# Nanobody variants against holo-[acyl-carrier-protein] synthase

The target is holo-[acyl-carrier-protein] synthase from Bacillales: MIKGIGLDMIDLERVKQVVEKNPRFIERVLTEKEIKQFEKYEGNRKIEFLAGRFAAKEAYAKANGTGFGKHLSFTDVEILQVEDGRPHVTLPVKSGENVFVSITHTARSAAAQVIIEI

The starting nanobody, numbered sequentially along its chain, is: QLQLVESGGGLVQAGGSMRLSCAASGFSDIYVMGWHRQAPGKQRELVAKISELGTEYDDSVKGRFTISRDNTKNTVYLQMNSLKVEDTAVYYCAARTWRNAAGFSYWGQGTQVTVSS

Modelled complex:
Amino acid sequence: MIKGIGLDMIDLERVKQVVEKNPRFIERVLTEKEIKQFEKYEGNRKIEFLAGRFAAKEAYAKANGTGFGKHLSFTDVEILQVEDGRPHVTLPVKSGENVFVSITHTARSAAAQVIIEI
Amino acid sequence: QLQLVESGGGLVQAGGSMRLSCAASGFSDIYVMGWHRQAPGKQRELVAKISELGTEYDDSVKGRFTISRDNTKNTVYLQMNSLKVEDTAVYYCAARTWRNAAGFSYWGQGTQVTVSS
């Protein structure tokens, strides 16, 4: 049973400009484990990674809905690239939920879709 | 104590202009600020929002309304030009922090904007 679906898209150049003006943006969006993966990339690939994770976390929040409960920050959602190369949502862990993510980008945009299944 | 306080509402003639202000106090981590409105008998709807990533506007207000933010004061403004009678509503300031879910979780009390013909 699908609990929710979220989709988000963001401009890569805009993310680049924000990071250049306020590097703390990276820490606000990425977990410590995600930062370790982020730091393995160079140049435009860093921006693509960051923008993709941002879009995926926005998509997760949309799929999760506006329900009552605890605050949900960007760093409460963790998406790691595992051995098969695909991104997986590793946080949060919620009993009875399966979370699926797909991330893509073009030269100008990053997009992500999240499906939460119960 | 987290608080959003709106000001600047009132009565204005159609075609006129008005500027709304919203001061945020007690917040340390605002991500997005915005304006919503609710006309009688309608659901609350987004008018405009602003963050480090830019601005977004409802199609009905594009070209007429401008949202801006003074980051040093945690204050957001809505400049409303070429006002129409259908812009009559209670306007609410709203904020989303980096720790919130994907929606606006903090709301002001609202300020009435009435556009007369």

All structures and binding changes here are computed predictions, not measurements.

## Round 1: W98F

Problem: Is W98F, in the binder's CDR3 loop, predicted to strengthen or weaken binding?

Solution: It is predicted to weaken it, so the starting design remains the template. Phenylalanine keeps an aromatic ring but gives up tryptophan's larger surface and ring NH. Neither design is placed reliably on the target, so contacts cannot explain the loss.

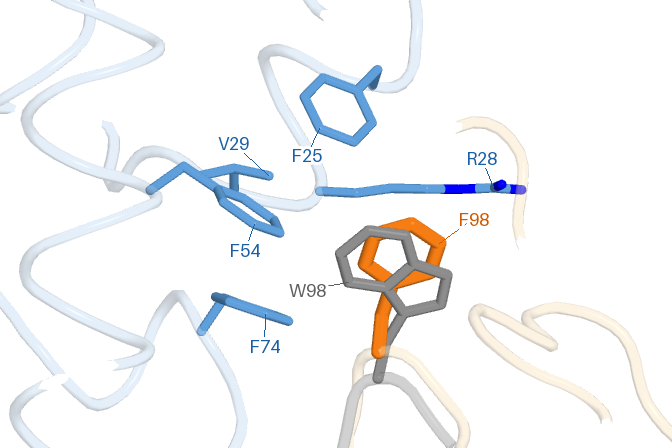
W98F near target Phe25, Arg28, Val29 and Phe74, with the old side chain gray, the new one orange and target residues blue. Here and below, any dashes link polar atoms that lie close in one sampled model; the description keeps to bonds found in a majority of the models.

## Round 2: W98K

Problem: True or false: relative to the template, W98K is expected to favor binding.

Solution: False; it is expected to disfavor binding and is dropped. Lysine puts a flexible, charged chain where the rings were. The pose is still uncertain, but two losses suggest that tryptophan's broad ring system is useful here.

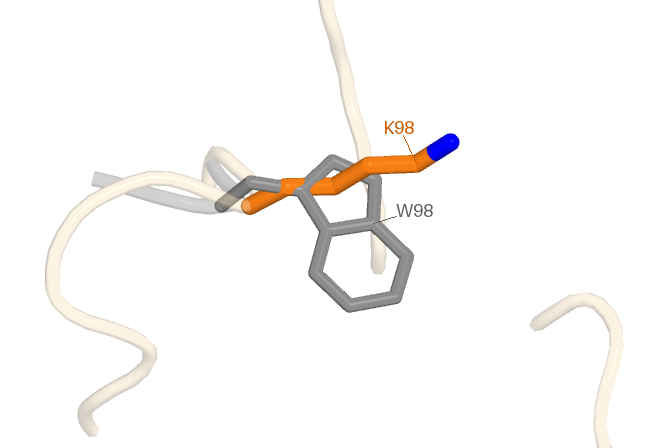
W98K, with the old binder laid onto the new pose and no target residue near enough to draw.

## Round 3: E52N

Problem: Does E52N, in CDR2, help or hurt predicted binding?

Solution: It hurts, and the template keeps Glu52. Asparagine is both shorter and uncharged. Without a dependable pose for either design, this round cannot tell which difference matters.

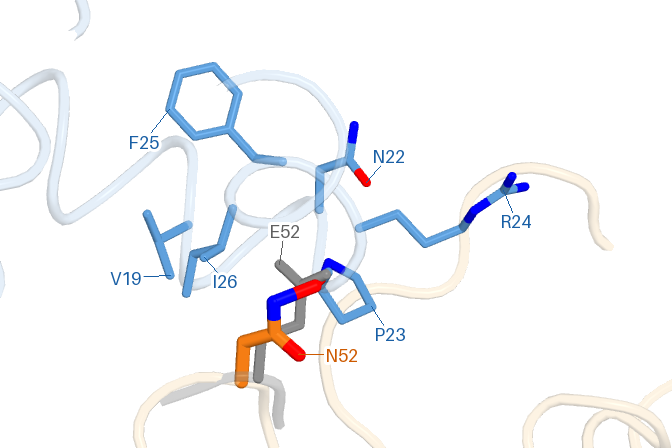
E52N near target Asn22, Arg24 and Phe25, with the old binder laid onto the new pose.

## Round 4: E52D

Problem: Does E52D weaken predicted binding?

Solution: No, predicted binding looks unaffected, and the template stays. Aspartate is about as short as asparagine but keeps the negative charge, which suggests that charge matters more than length. The binder's placement remains unresolved.

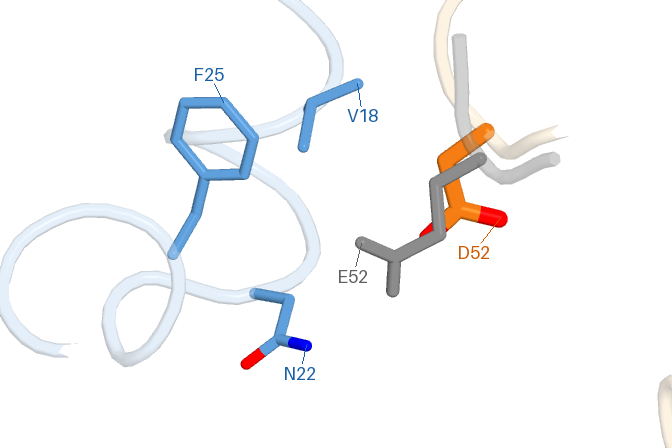
E52D beside target Val18, Asn22 and Phe25.

## Round 5: G54E

Problem: For G54E, in CDR2, indicate the direction of any change in computed binding.

Solution: There is no clear change, and the binder keeps Gly54. Adding an acidic side chain and restricting the backbone seems tolerated, though neither structure is certain enough to assign contacts.

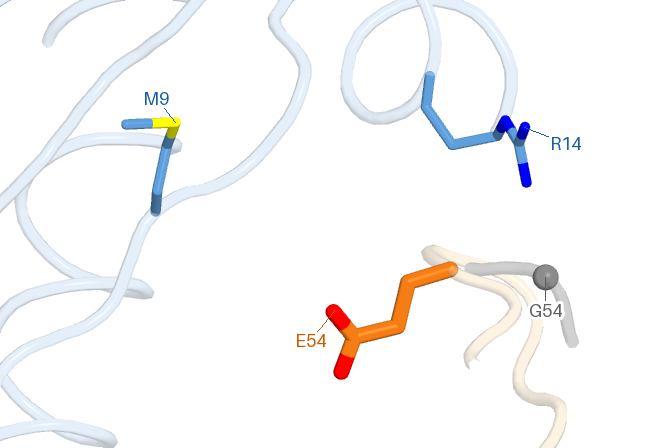
G54E beside target Met9 and Arg14.

## Round 6: Y31N

Problem: Comment on whether Y31N, in CDR1, favors or disfavors modelled binding.

Solution: It disfavors modelled binding and is set aside. A small polar amide replaces a large aromatic side chain. Lost ring surface is a plausible cause, but there is no trustworthy pose to check this against.

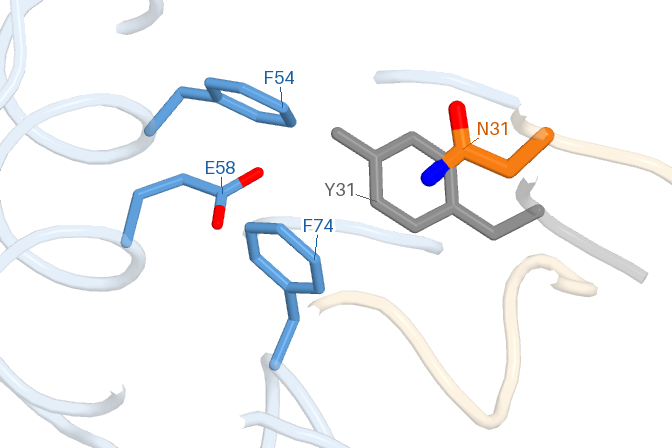
Y31N beside target Phe54, Glu58 and Phe74.

## Round 7: E52R

Problem: Is E52R predicted to strengthen or weaken binding?

Solution: It is predicted to weaken it, leaving the template unchanged. Arginine reverses the charge and adds bulk. Contacts remain uncertain, but alongside the asparagine and aspartate results, this points to a preference for an acid at binder position 52.

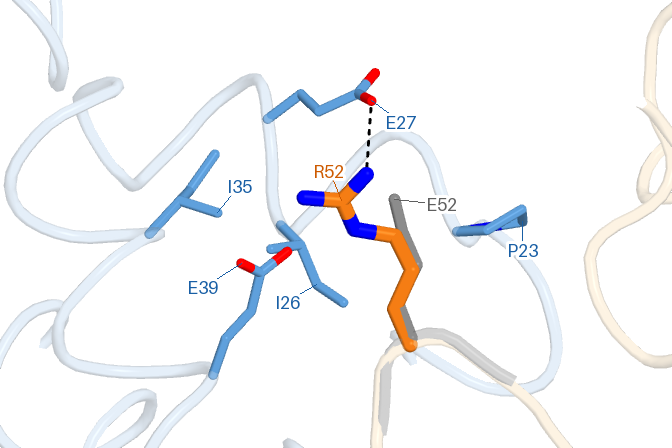
E52R near target Pro23, Ile26 and Glu27, with the old binder laid onto the new pose.

## Round 8: Y31F

Problem: True or false: relative to the template, Y31F is expected to favor binding.

Solution: True, and this variant becomes the template. The binder now takes a credible pose, with its Phe31 against target Phe54 and Phe74. Only a hydroxyl is removed, so a purely nonpolar ring probably suits this aromatic patch better. Burying a hydroxyl is costly unless it finds a hydrogen-bond partner.

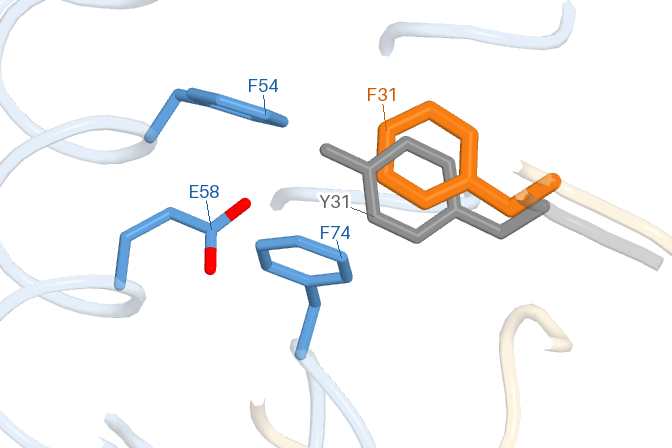
Y31F beside target Phe54, Glu58 and Phe74.

## Round 9: A102F

Problem: Does A102F, in CDR3, help or hurt predicted binding?

Solution: It helps, and joins Y31F in the template. Binder Ala102 touches only target Ala61, whereas phenylalanine also reaches Lys57, Leu72, Ser73 and Phe74. The ring appears to fill space between helix and loop residues that a methyl group cannot span.

Nearby, binder Asn100 gains contact with target His71, and binder Ala101 with target Phe74. Binder Leu53 no longer rests against target Arg14.

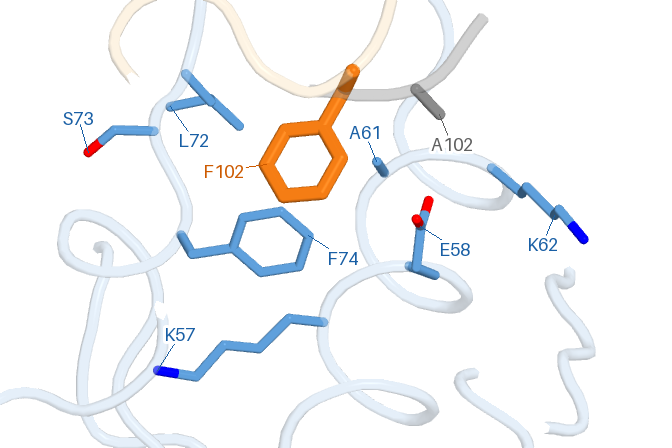
A102F among target Lys57, Ala61, Leu72, Ser73 and Phe74.

## Round 10: F31M

Problem: Does F31M weaken predicted binding?

Solution: Yes, greatly, so the template keeps Phe31. That ring lies against target Phe54 and Phe74, while the methionine variant cannot be placed with confidence. Methionine is nonpolar but flexible, which suggests that this patch calls for a flat, rigid ring as well as hydrophobicity.

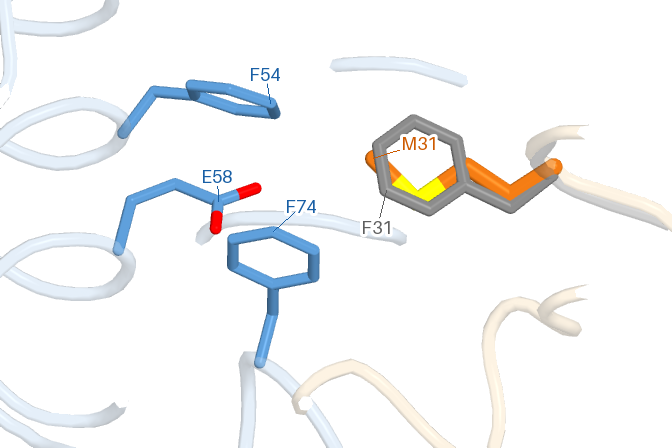
F31M beside target Phe54, Glu58 and Phe74.

## Round 11: E52I

Problem: For E52I, which way, if any, does computed binding move?

Solution: Sharply downward, and the mutation is discarded. Binder Glu52 touches target Val18 and hydrogen-bonds to target Asn22; with isoleucine, the pose becomes unreliable. The branched hydrocarbon offers neither charge nor a side-chain hydrogen bond, consistent with the apparent preference for an acid.

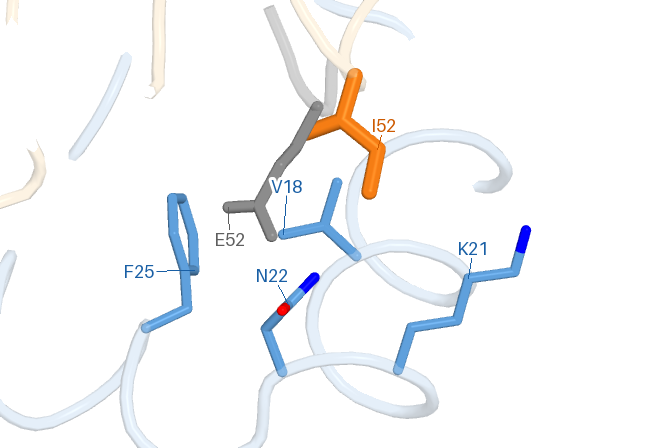
E52I beside target Val18, Lys21, Asn22 and Phe25.

## Round 12: G103S

Problem: Does G103S, in CDR3, favor or disfavor modelled binding?

Solution: It favors it, and the template now carries Y31F, A102F and G103S. Neither glycine nor serine touches the target consistently, so direct contacts do not explain the gain. Serine allows fewer backbone conformations and might steady the loop beside binder Phe102.

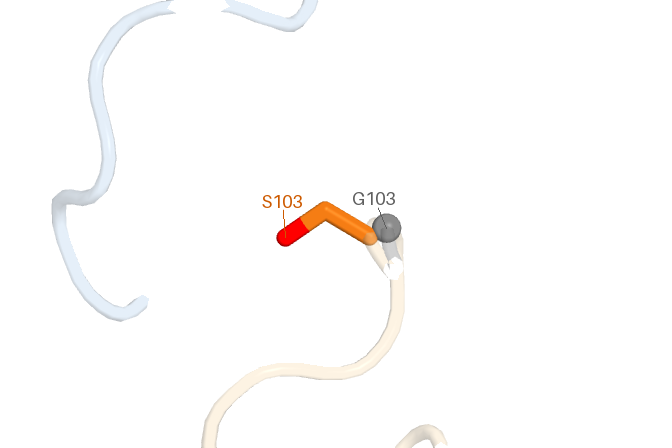
G103S, with no target residue near enough to draw.

## Round 13: A101F

Problem: Is A101F, in CDR3, predicted to strengthen or weaken binding?

Solution: It is predicted to weaken it severely and is not kept. Binder Ala101 sits against target Phe74 and forms a backbone-to-backbone hydrogen bond with target Leu72. The variant has no well-defined placement. Paired backbones must approach closely, which may leave no room for a ring.

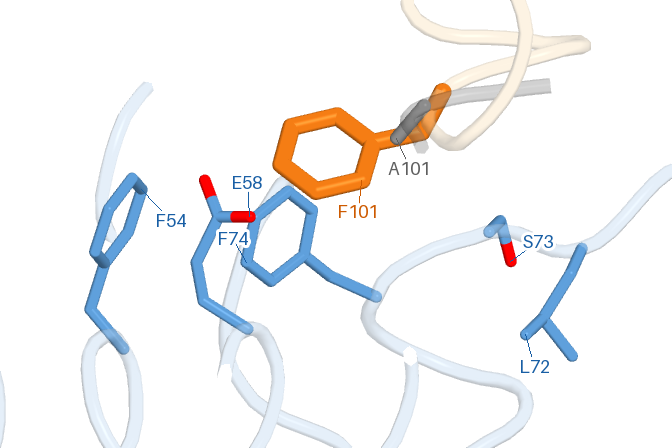
A101F laid onto the earlier design's pose, near target Phe54, Glu58, Leu72 and Phe74.

## Round 14: E52D

Problem: True or false: on the current template, E52D is expected to favor binding.

Solution: False; predicted binding stays about the same, and the binder retains Glu52. Both acids touch target Val18, and the aspartate variant adds a backbone hydrogen bond to target Arg14 without clear benefit. The template no longer shows the bond to target Asn22, so charge may matter more than any one hydrogen bond.

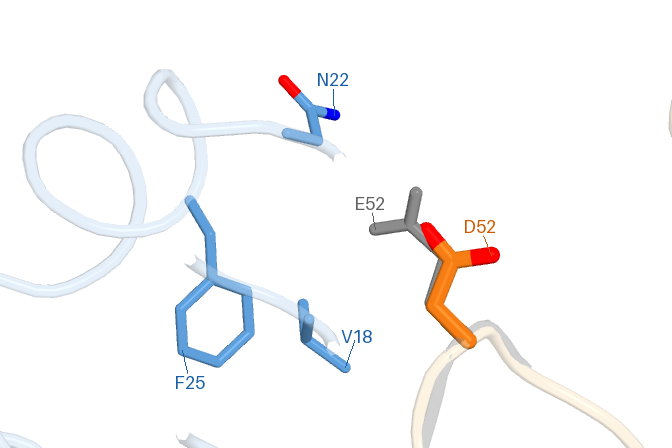
E52D beside target Val18, Asn22 and Phe25.

## Round 15: F102M

Problem: Does F102M help or hurt predicted binding?

Solution: It hurts, so the template keeps Phe102. The ring contacts target Lys57, Glu58, Ala61, Leu72, Ser73 and Phe74. Methionine reaches target Val77 but loses Glu58 and the loop residues Leu72 and Ser73. A narrow chain seems to cover this site less well than a broad ring.

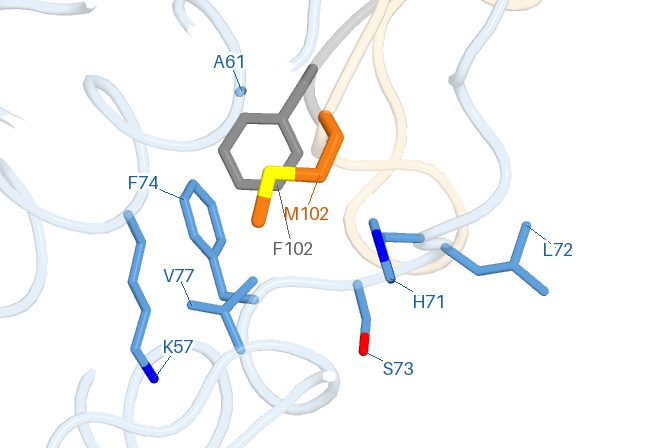
F102M among target Lys57, Ala61, Leu72, Phe74 and Val77.

## Round 16: F102R

Problem: Does F102R weaken predicted binding?

Solution: Yes, by a large margin, and the template stands. Phenylalanine's extensive packing gives way to an uncertain pose. Arginine would bring a positive charge near target Lys57 and the nonpolar Ala61, Leu72 and Phe74, probably a poor setting for it.

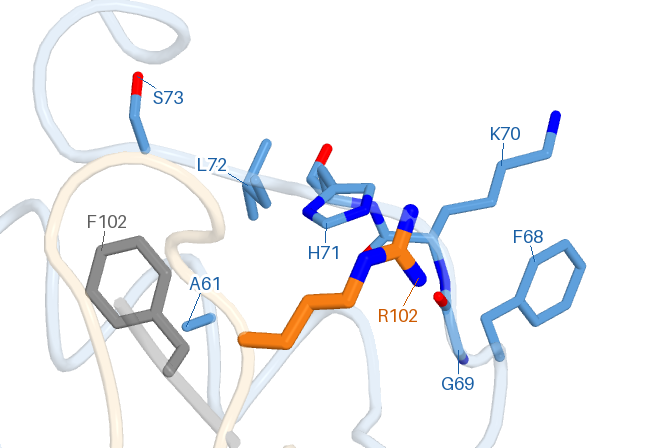
F102R laid onto the earlier design's pose, near target Ala61, Phe68, His71 and Leu72.

## Round 17: F102A

Problem: For F102A, indicate the direction of any change in computed binding.

Solution: Steeply downward, so the binder keeps Phe102. Alanine still touches target Leu72 and Phe74 and pairs its backbone with Leu72, but it loses the ring's other contacts and the pose shifts. Binder Glu52 leaves target Val18, and binder Trp98 leaves target Val29 and Phe74.

In the new pose, binder Arg44 meets target Phe68, binder Lys49 forms a salt bridge with target Glu58, and binder Glu56 approaches the like-charged target Asp8. The ring therefore seems to help hold the whole binder in position.

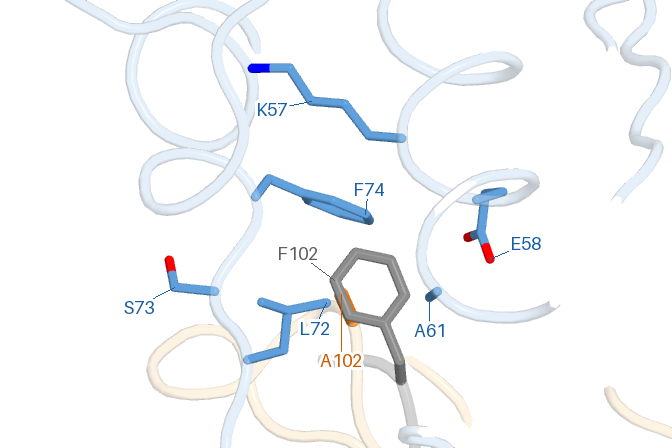
F102A among target Lys57, Glu58, Ala61, Leu72 and Phe74.

## Round 18: L53W

Problem: Comment on whether L53W, in CDR2, favors or disfavors modelled binding.

Solution: It strongly disfavors modelled binding and is dropped. Binder Leu53 nestles among target Ile10, Val15, Val18, Phe25 and Phe54, with a backbone hydrogen bond to target Arg14. Tryptophan yields no convincing pose, probably because it is too bulky for a pocket that leucine already fills.

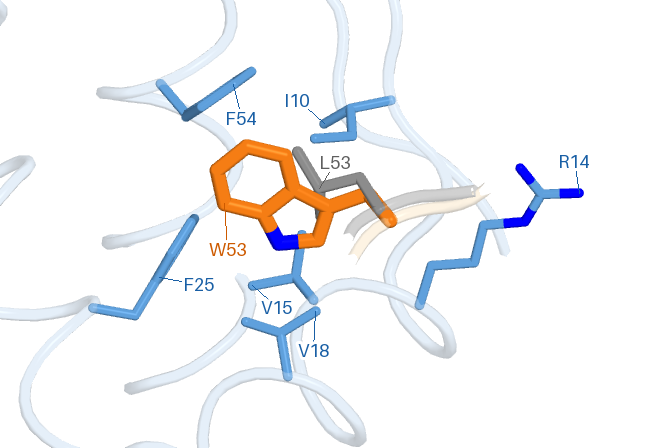
L53W laid onto the earlier design's pose, among target Ile10, Arg14, Val15, Val18, Phe25 and Phe54.

## What this target wants from a binder

The best design in the series carries Y31F, A102F and G103S: QLQLVESGGGLVQAGGSMRLSCAASGFSDIFVMGWHRQAPGKQRELVAKISELGTEYDDSVKGRFTISRDNTKNTVYLQMNSLKVEDTAVYYCAARTWRNAFSFSYWGQGTQVTVSS

Its predicted binding ranks far above the start's, and its interface is modelled with moderate confidence.

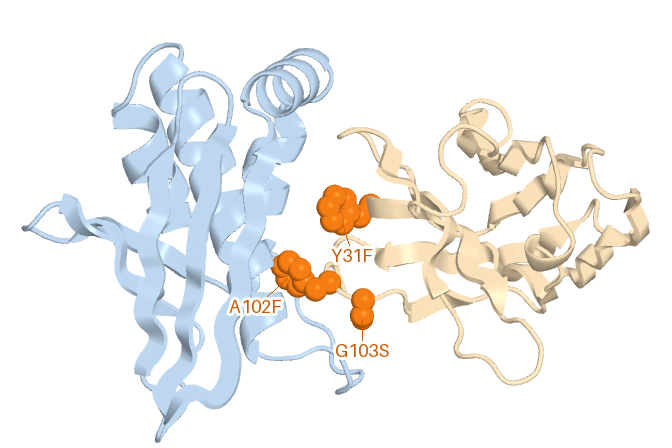
The final complex, with the target pale blue, the binder pale orange and side chains that differ from the start as orange spheres.

The predictions favor aromatic rings gathered around target Phe74. Binder Phe31 meets it along with target Phe54, while binder Phe102 extends across target Lys57, Glu58, Ala61, Leu72 and Ser73. Binder Trp98 covers target Phe25, Arg28, Val29 and Phe74.

Elsewhere on the binder, they favor leucine at 53 for the hydrophobic pocket, a small residue at 101 where the backbones pair, and either acid at 52. Serine is preferred to glycine at 103 despite making no lasting contact. Binder Arg96 forms a salt bridge with target Glu58 and binder Asn100 touches target His71, but no mutation tests either.

The predictions argue against extra bulk at binder positions 53 and 101, removing the negative charge at 52, and replacing Trp98 with phenylalanine or lysine. At 31 and 102, they favor keeping phenylalanine over every alternative tried, even the similarly nonpolar methionine.